# An antibody Fv against a Ligilactobacillus phage protein

The starting design is an antibody Fv whose heavy chain (HC) and light chain (LC) lie across a largely helical face of a phage protein from Ligilactobacillus. Every structure and effect described here is computed, and none is measured.

Target: MDWEKFFKDVMNWMNAANIMLKNYPIDSAEYWKWVIDTTGRIEKRYDGHPLVVGIMVAIIRYQDEIAQDMIAKKESENAGVGV

Starting design: VH: QVQLVQSGAEVKKPGSSVKVSCKASGGTFSFFYLGWVRQAPGQGLEWVGSVIAPLGMINYARKFQGRVTITADKSSNIAYMELTSLRFEDTAVYYCARREVPPSSPDDDDDDDYKDVWGQGTTVTVSS VL: QSALTQPPSASGSPGQSVTISCTGTYNLNFRLMLESWYQQHAGKVPKLMIFEANKRPSGVPDRFSGSKSGNTASLTVSGLQAEDEADYYCSSITYPRPKMVFGGGTKLTVL

Folding the sequences together gives this model.
């Protein structure tokens, strides 16, 4: 297991995600399909190594928390308008 | 190549339950979308529910909320859909479908490798 | 339950082009979802023809094309052939908590 290569892949993934987010909102289906596909490619590269999968799941859950906060803020703004 | 093989046809009485299995063979990837879709005789396609493994992120169509449970057994590579309190209108062919990205260059982001795999369908007949 | 509206039928002569529309209701956040098109021949399992509004899986002929503008996705079948006679379904999906909806289907007849 080449951990240096794996963590470089993660860093490159995070940088690519920042680029994707300039074009697609974090709550969009385009962004999330990209997230699922590219994390799946990383998992495949490392033959489903349990720690690799665990780390990628943690990254995805962090992204999901941000998206849920954004959705909740949008819903609050819509519900609060005119009160 | 991934193939999906579903359990055989079932005849059930109203008020009972059915559990349809979907076994994947040839696939080794943990990250995939698995959906359940049904089609009543002479009718269109209807989404029942989906999961994204290994995240365990599940969603069910509102119509089935409370009556459907989707599970997956990682050790056997089998997914299940259980539908309870069966009604005559639940008579349908039930499909599992899985989306995966086939092996290609690790640095290749080309979506053209995207594949959609469907099981053969499981006919569920609800009759008294 | 018609969150996606398709015409119930469409037709064309061999060699012509046919476009099938799929329109989301205002209650559906259509612009933040991904559209797909499925072909289903009688007695067969559905086949994915278009994903992400305008992309073709490997093995789907390039005479099938898709587009999306505003609240409407479209499937265009050019150079119509007899084997294109089938039912066509649009679908919309979002992630990561997968939510999906199908249109009612369009029966395409080749005259």

Numbering is sequential along each chain. Binder residues are marked HC or LC, and unmarked residues belong to the target.

HC F31 covers G40, E43, M56, V57 and I60, with HC I52 and HC L55 on neighboring nonpolar residues. LC Y95 lies against W32, K33 and I36. Salt bridges join LC E52 to K33 and LC R97 to D64. Each candidate is built from, and compared with, the baseline: the best design so far.

## HC F29W and HC D111W

HC F29 grazes E43, and HC D111 sits near the similarly charged D37. Engineered into the baseline, the two tryptophans are predicted to preserve binding, and they are not kept. HC W29 meets K44 and HC W111 meets R41, but the added contact and the removal of a like charge bring no evident net gain.

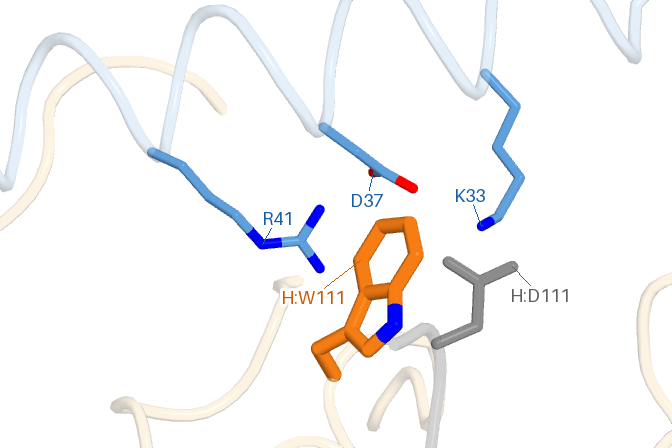
HC D111W beside K33, D37 and R41, with the old side chain in gray, the new one in orange and target residues in blue. In every panel, a dashed line is a polar contact in that particular model; only those that persist from model to model count as bonds in the text.

## LC E52G

LC E52 rests against K33 and pairs with its charge. The glycine variant is predicted to bind worse and is set aside. It cannot be placed reliably on the target, but losing the salt bridge is a likely cause.

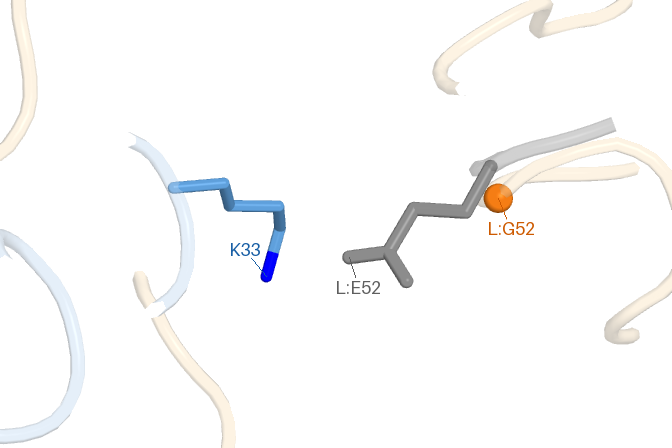
LC E52G near K33, overlaid on the baseline pose.

## HC V101P and HC Y114Q

In CDR-H3, HC V101 touches D37 and HC Y114 touches K33. Modeling the pair suggests far better binding, and this candidate becomes the baseline. HC P101 lies over G40, and HC Q114 hydrogen-bonds to K33. HC R99 gains contact with K33 and a salt bridge to D37, which HC P102 also meets. Proline may steady the loop while glutamine offers lysine a polar partner, though their contributions cannot be separated.

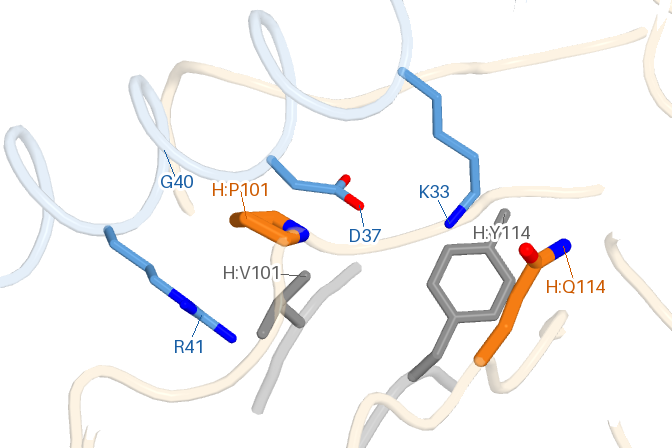
HC V101P and HC Y114Q with K33, D37, G40 and R41.

## HC S104N and LC Y95T

HC S104 contacts K44, while LC Y95 spans A29, W32, K33 and I36. Under these mutations, predicted affinity falls steeply, so the baseline stands. No dependable pose emerges. Threonine is probably too small to replace the aromatic ring, although the HC mutation may also contribute.

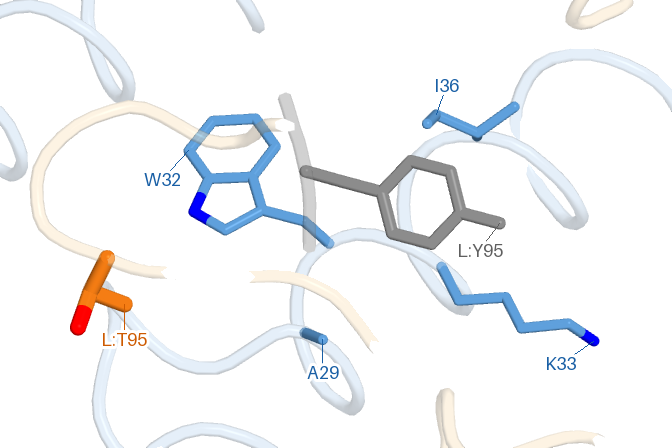
LC Y95T overlaid on the baseline pose, with A29, W32, K33 and I36.

## HC P103V

HC P103 only brushes R41 and K44. The mutation compromises predicted affinity and is dropped. The valine finds no lasting contact, HC P101 leaves G40, and LC L32 loses S28 and A29. Gains elsewhere, including a salt bridge from HC E100 to K44, apparently do not compensate. This proline may matter mainly by shaping the loop.

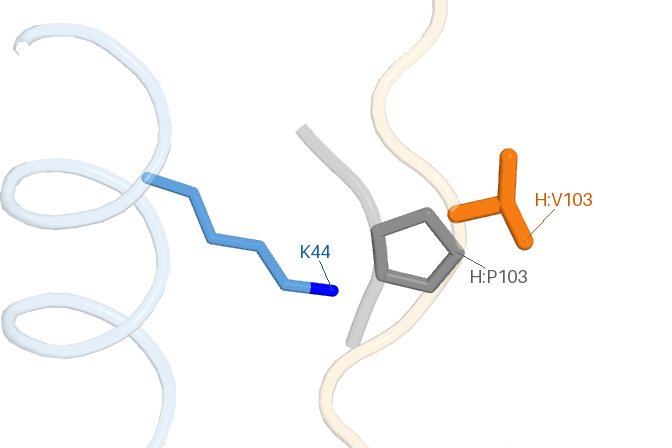
HC P103V beside K44.

## HC F31D and LC P96L

HC F31 now covers T39, G40, E43, V53 and V57, and LC P96 touches W32. When both mutations are modeled, the complex is greatly destabilized, and neither is retained. The pose is uncertain, but an aspartate among valines and next to E43 would plausibly pay for both burial and repulsion. The leucine's share is unknown.

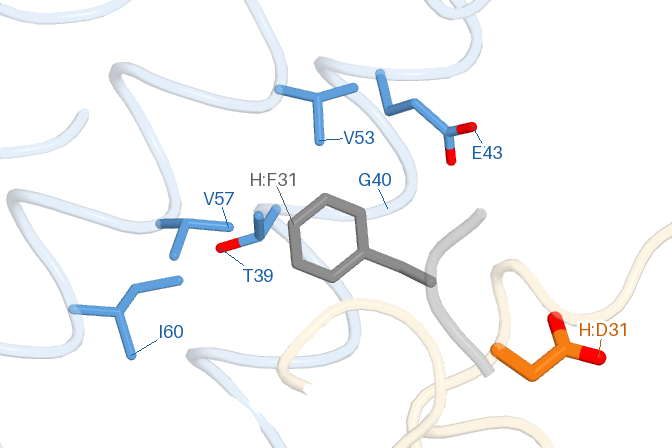
HC F31D overlaid on the baseline pose, with T39, G40, E43, V53, V57 and I60.

## HC F31N and LC R97K

This candidate replaces the same phenylalanine along with LC R97, which pairs with D64 and touches Q68. It is predicted to bind far worse and is discarded, again without a reliable pose. Asparagine is neutral, so loss of the nonpolar ring would explain both HC F31 variants better than charge alone, though each carries a second mutation.

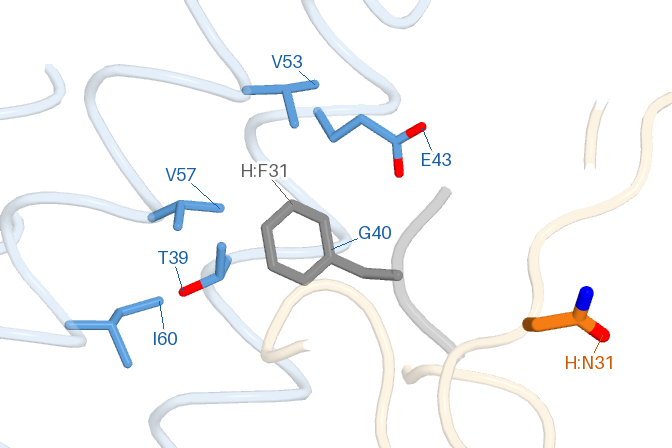
HC F31N overlaid on the baseline pose, with T39, G40, E43, V53, V57 and I60.

## HC M57R and LC P96I

HC M57 lies against D64, and LC P96 against W32. Evaluating these mutations suggests much better binding in the model, and both enter the baseline. HC R57 forms a salt bridge with D64 and touches Q68, while LC I96 reaches D27, W32 and I71. HC P54 gains I36 and I60 and takes over a backbone hydrogen bond to R61 from HC L55. Charge pairing and added nonpolar contact may both help.

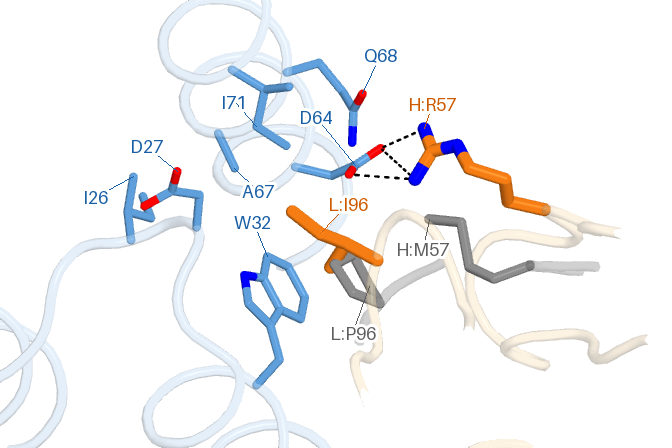
HC M57R and LC P96I with D27, W32, D64, Q68 and I71.

## HC L55F and LC Y95R

HC L55 contacts R61 and D64, and LC Y95 still spans A29, W32, K33 and I36. With these mutations, computed affinity drops sharply, and the baseline is unchanged. The pose shifts: HC F55 adds W32 and I60, but LC R95 holds no steady contact and HC P54 loses I36 and I60. Arginine probably suits this partly nonpolar site beside K33 poorly, though the bulkier HC side chain could also drive the shift.

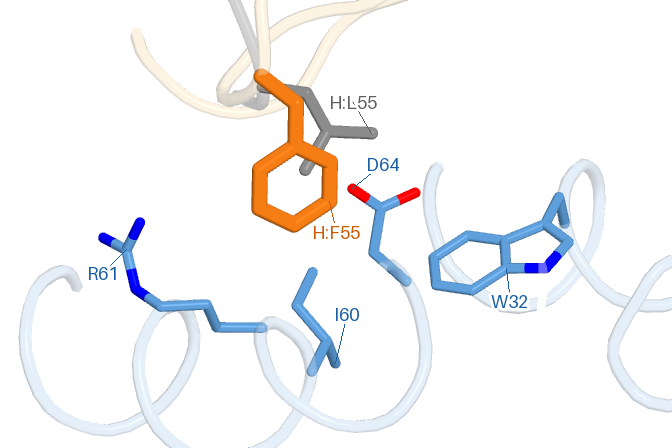
HC L55F with W32, I60, R61 and D64.

## HC P54Y

HC P54 touches I36 and I60, and its backbone bonds to R61. The mutation weakens predicted affinity and is not kept. Tyrosine contacts V57 and I60 but gives up I36 and the hydrogen bond, while HC L55 loses R61 and HC R57 loses Q68. The large ring appears to disturb how CDR-H2 sits.

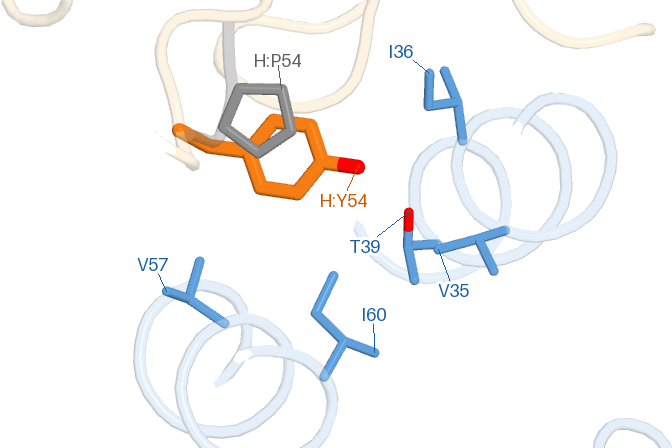
HC P54Y with I36, V57 and I60.

## HC F29S and LC I96P

The backbone of HC F29 bonds to E43, and LC I96 contacts D27, W32 and I71. When the pair is modeled, the complex is destabilized, so the baseline stays. HC S29 hydrogen-bonds to E43, and the restored LC P96 keeps the isoleucine's partners and adds A67. These local contacts do not explain the decline, which may reflect HC P54 moving off I36 and I60.

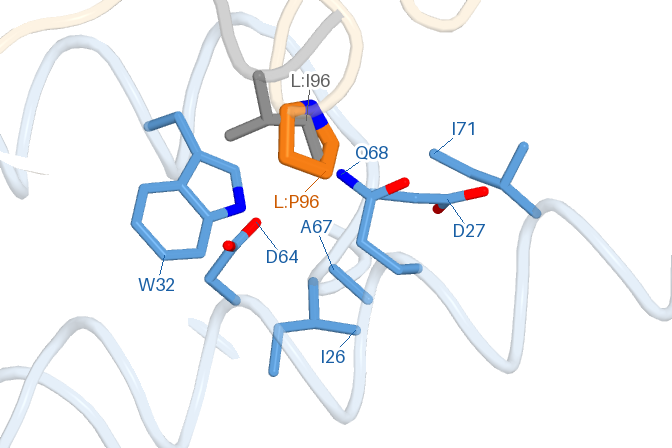
LC I96P with D27, W32, A67 and I71.

## HC S30H and HC P54W

HC S30 bonds to E43 through backbone and side chain, while HC P54 engages I36, I60 and R61. Introduced into the baseline, these mutations loosen predicted binding and are left behind. HC H30 still bonds to E43 and adds V53. HC W54 retains I60 and R61, but neither it nor HC I52 touches I36. As with tyrosine, a large ring at HC 54 may cost useful contact with I36.

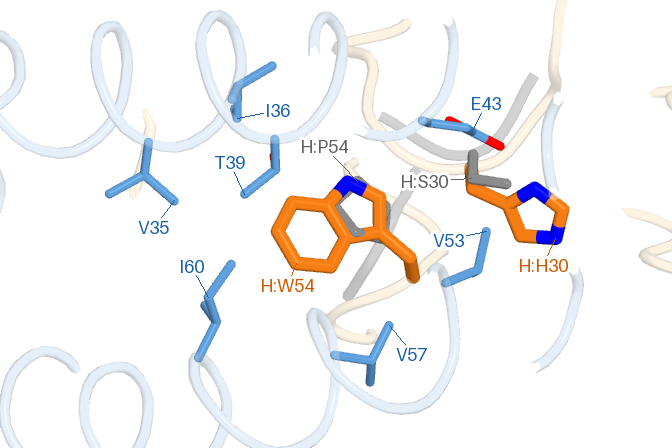
HC S30H and HC P54W with I36, E43, V53 and I60.

## HC I52F

HC I52 contacts I36. The phenylalanine variant is predicted to bind better and becomes the baseline. Its ring keeps I36 and also reaches W32. This wider nonpolar contact seems to outweigh the lost hydrogen bond from HC P54 to R61 and a new like-charge approach between LC R31 and K74.

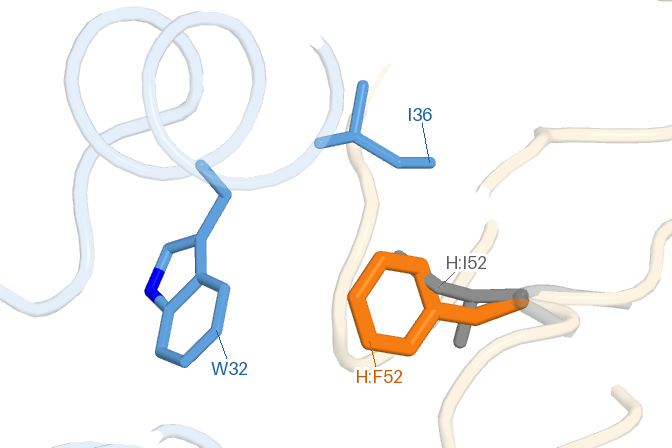
HC I52F with W32 and I36.

## HC R57M and LC L34F

HC R57 pairs with D64, and LC L34 lies along A29, E30 and K33. Calculation suggests far poorer binding, and the candidate is dropped. HC M57 has no stable contact. LC F34 keeps the leucine's partners, but LC L32 loses its backbone hydrogen bond with A29. The missing salt bridge is a plausible cause, as is crowding in CDR-L1.

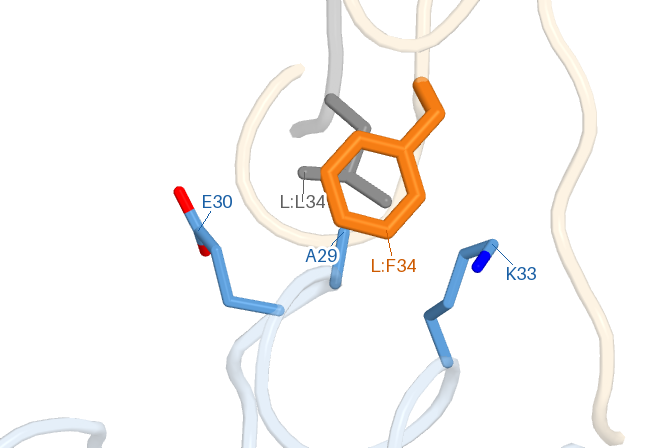
LC L34F with A29, E30 and K33.

## LC F51M and LC I93V

Framework residue LC F51 touches K33, and LC I93 skims A29. Under these mutations, predicted affinity hardly moves, and the baseline is retained. LC V93 still skims A29, while LC M51 and the backbone of HC D113 let go of K33. Those contacts therefore seem dispensable.

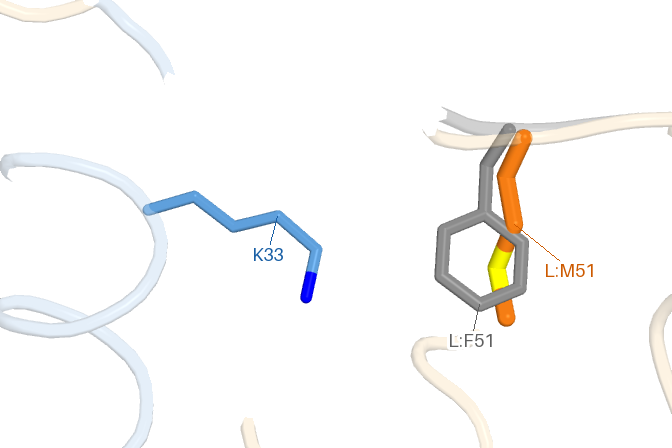
LC F51M beside K33.

## HC T28N and HC L55D

HC T28 contacts K44, and HC L55 rests on R61 and D64. The pair severely compromises predicted affinity and is not adopted. No trustworthy pose is available, but aspartate would remove nonpolar surface and could repel D64. A cost from the asparagine cannot be excluded.

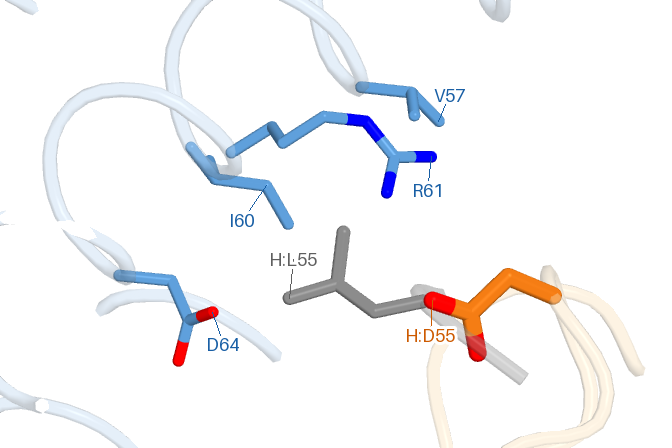
HC L55D overlaid on the baseline pose, with V57, I60, R61 and D64.

## The final design and what the target favors

The best design carries HC I52F, HC M57R, HC V101P, HC Y114Q and LC P96I. It is predicted to bind far better than the start, with a confidently modeled interface.

Final design: VH: QVQLVQSGAEVKKPGSSVKVSCKASGGTFSFFYLGWVRQAPGQGLEWVGSVFAPLGRINYARKFQGRVTITADKSSNIAYMELTSLRFEDTAVYYCARREPPPSSPDDDDDDDQKDVWGQGTTVTVSS VL: QSALTQPPSASGSPGQSVTISCTGTYNLNFRLMLESWYQQHAGKVPKLMIFEANKRPSGVPDRFSGSKSGNTASLTVSGLQAEDEADYYCSSITYIRPKMVFGGGTKLTVL

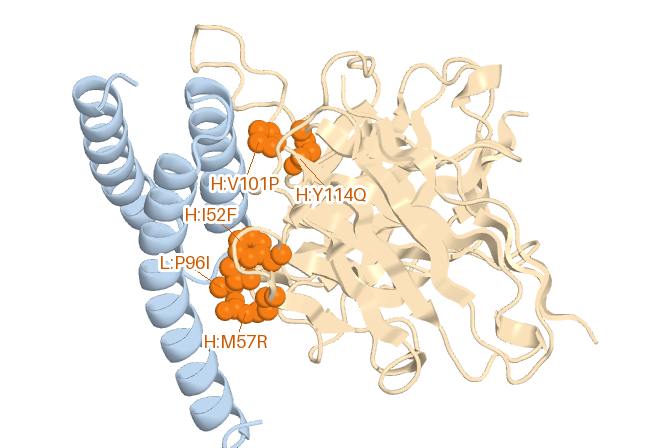
The whole final complex, with the target in pale blue, the binder in pale orange and side chains that differ from the start as orange spheres.

The predictions favor aromatic cover for the target's nonpolar surface: HC F52 and LC Y95 over W32 and I36, and HC F31 over G40, V53 and V57. Aliphatic side chains at LC 96 and HC 55 accompany them. Around this core, the favored designs match charges, with an acid at LC 52 for K33 and arginine at HC 57 for D64. They also carry glutamine at HC 114 beside K33, and prolines at HC 54, HC 101 and HC 103 that probably hold the loops in shape. Of the gains, only that from HC I52F is traced to a single mutation.

The predictions argue against removing the LC E52 side chain, replacing HC P103 with valine, or placing a large ring at HC 54. On the less direct evidence of paired mutations, they also disfavor polar or charged replacements for HC F31 and LC Y95, and an acid at HC 55.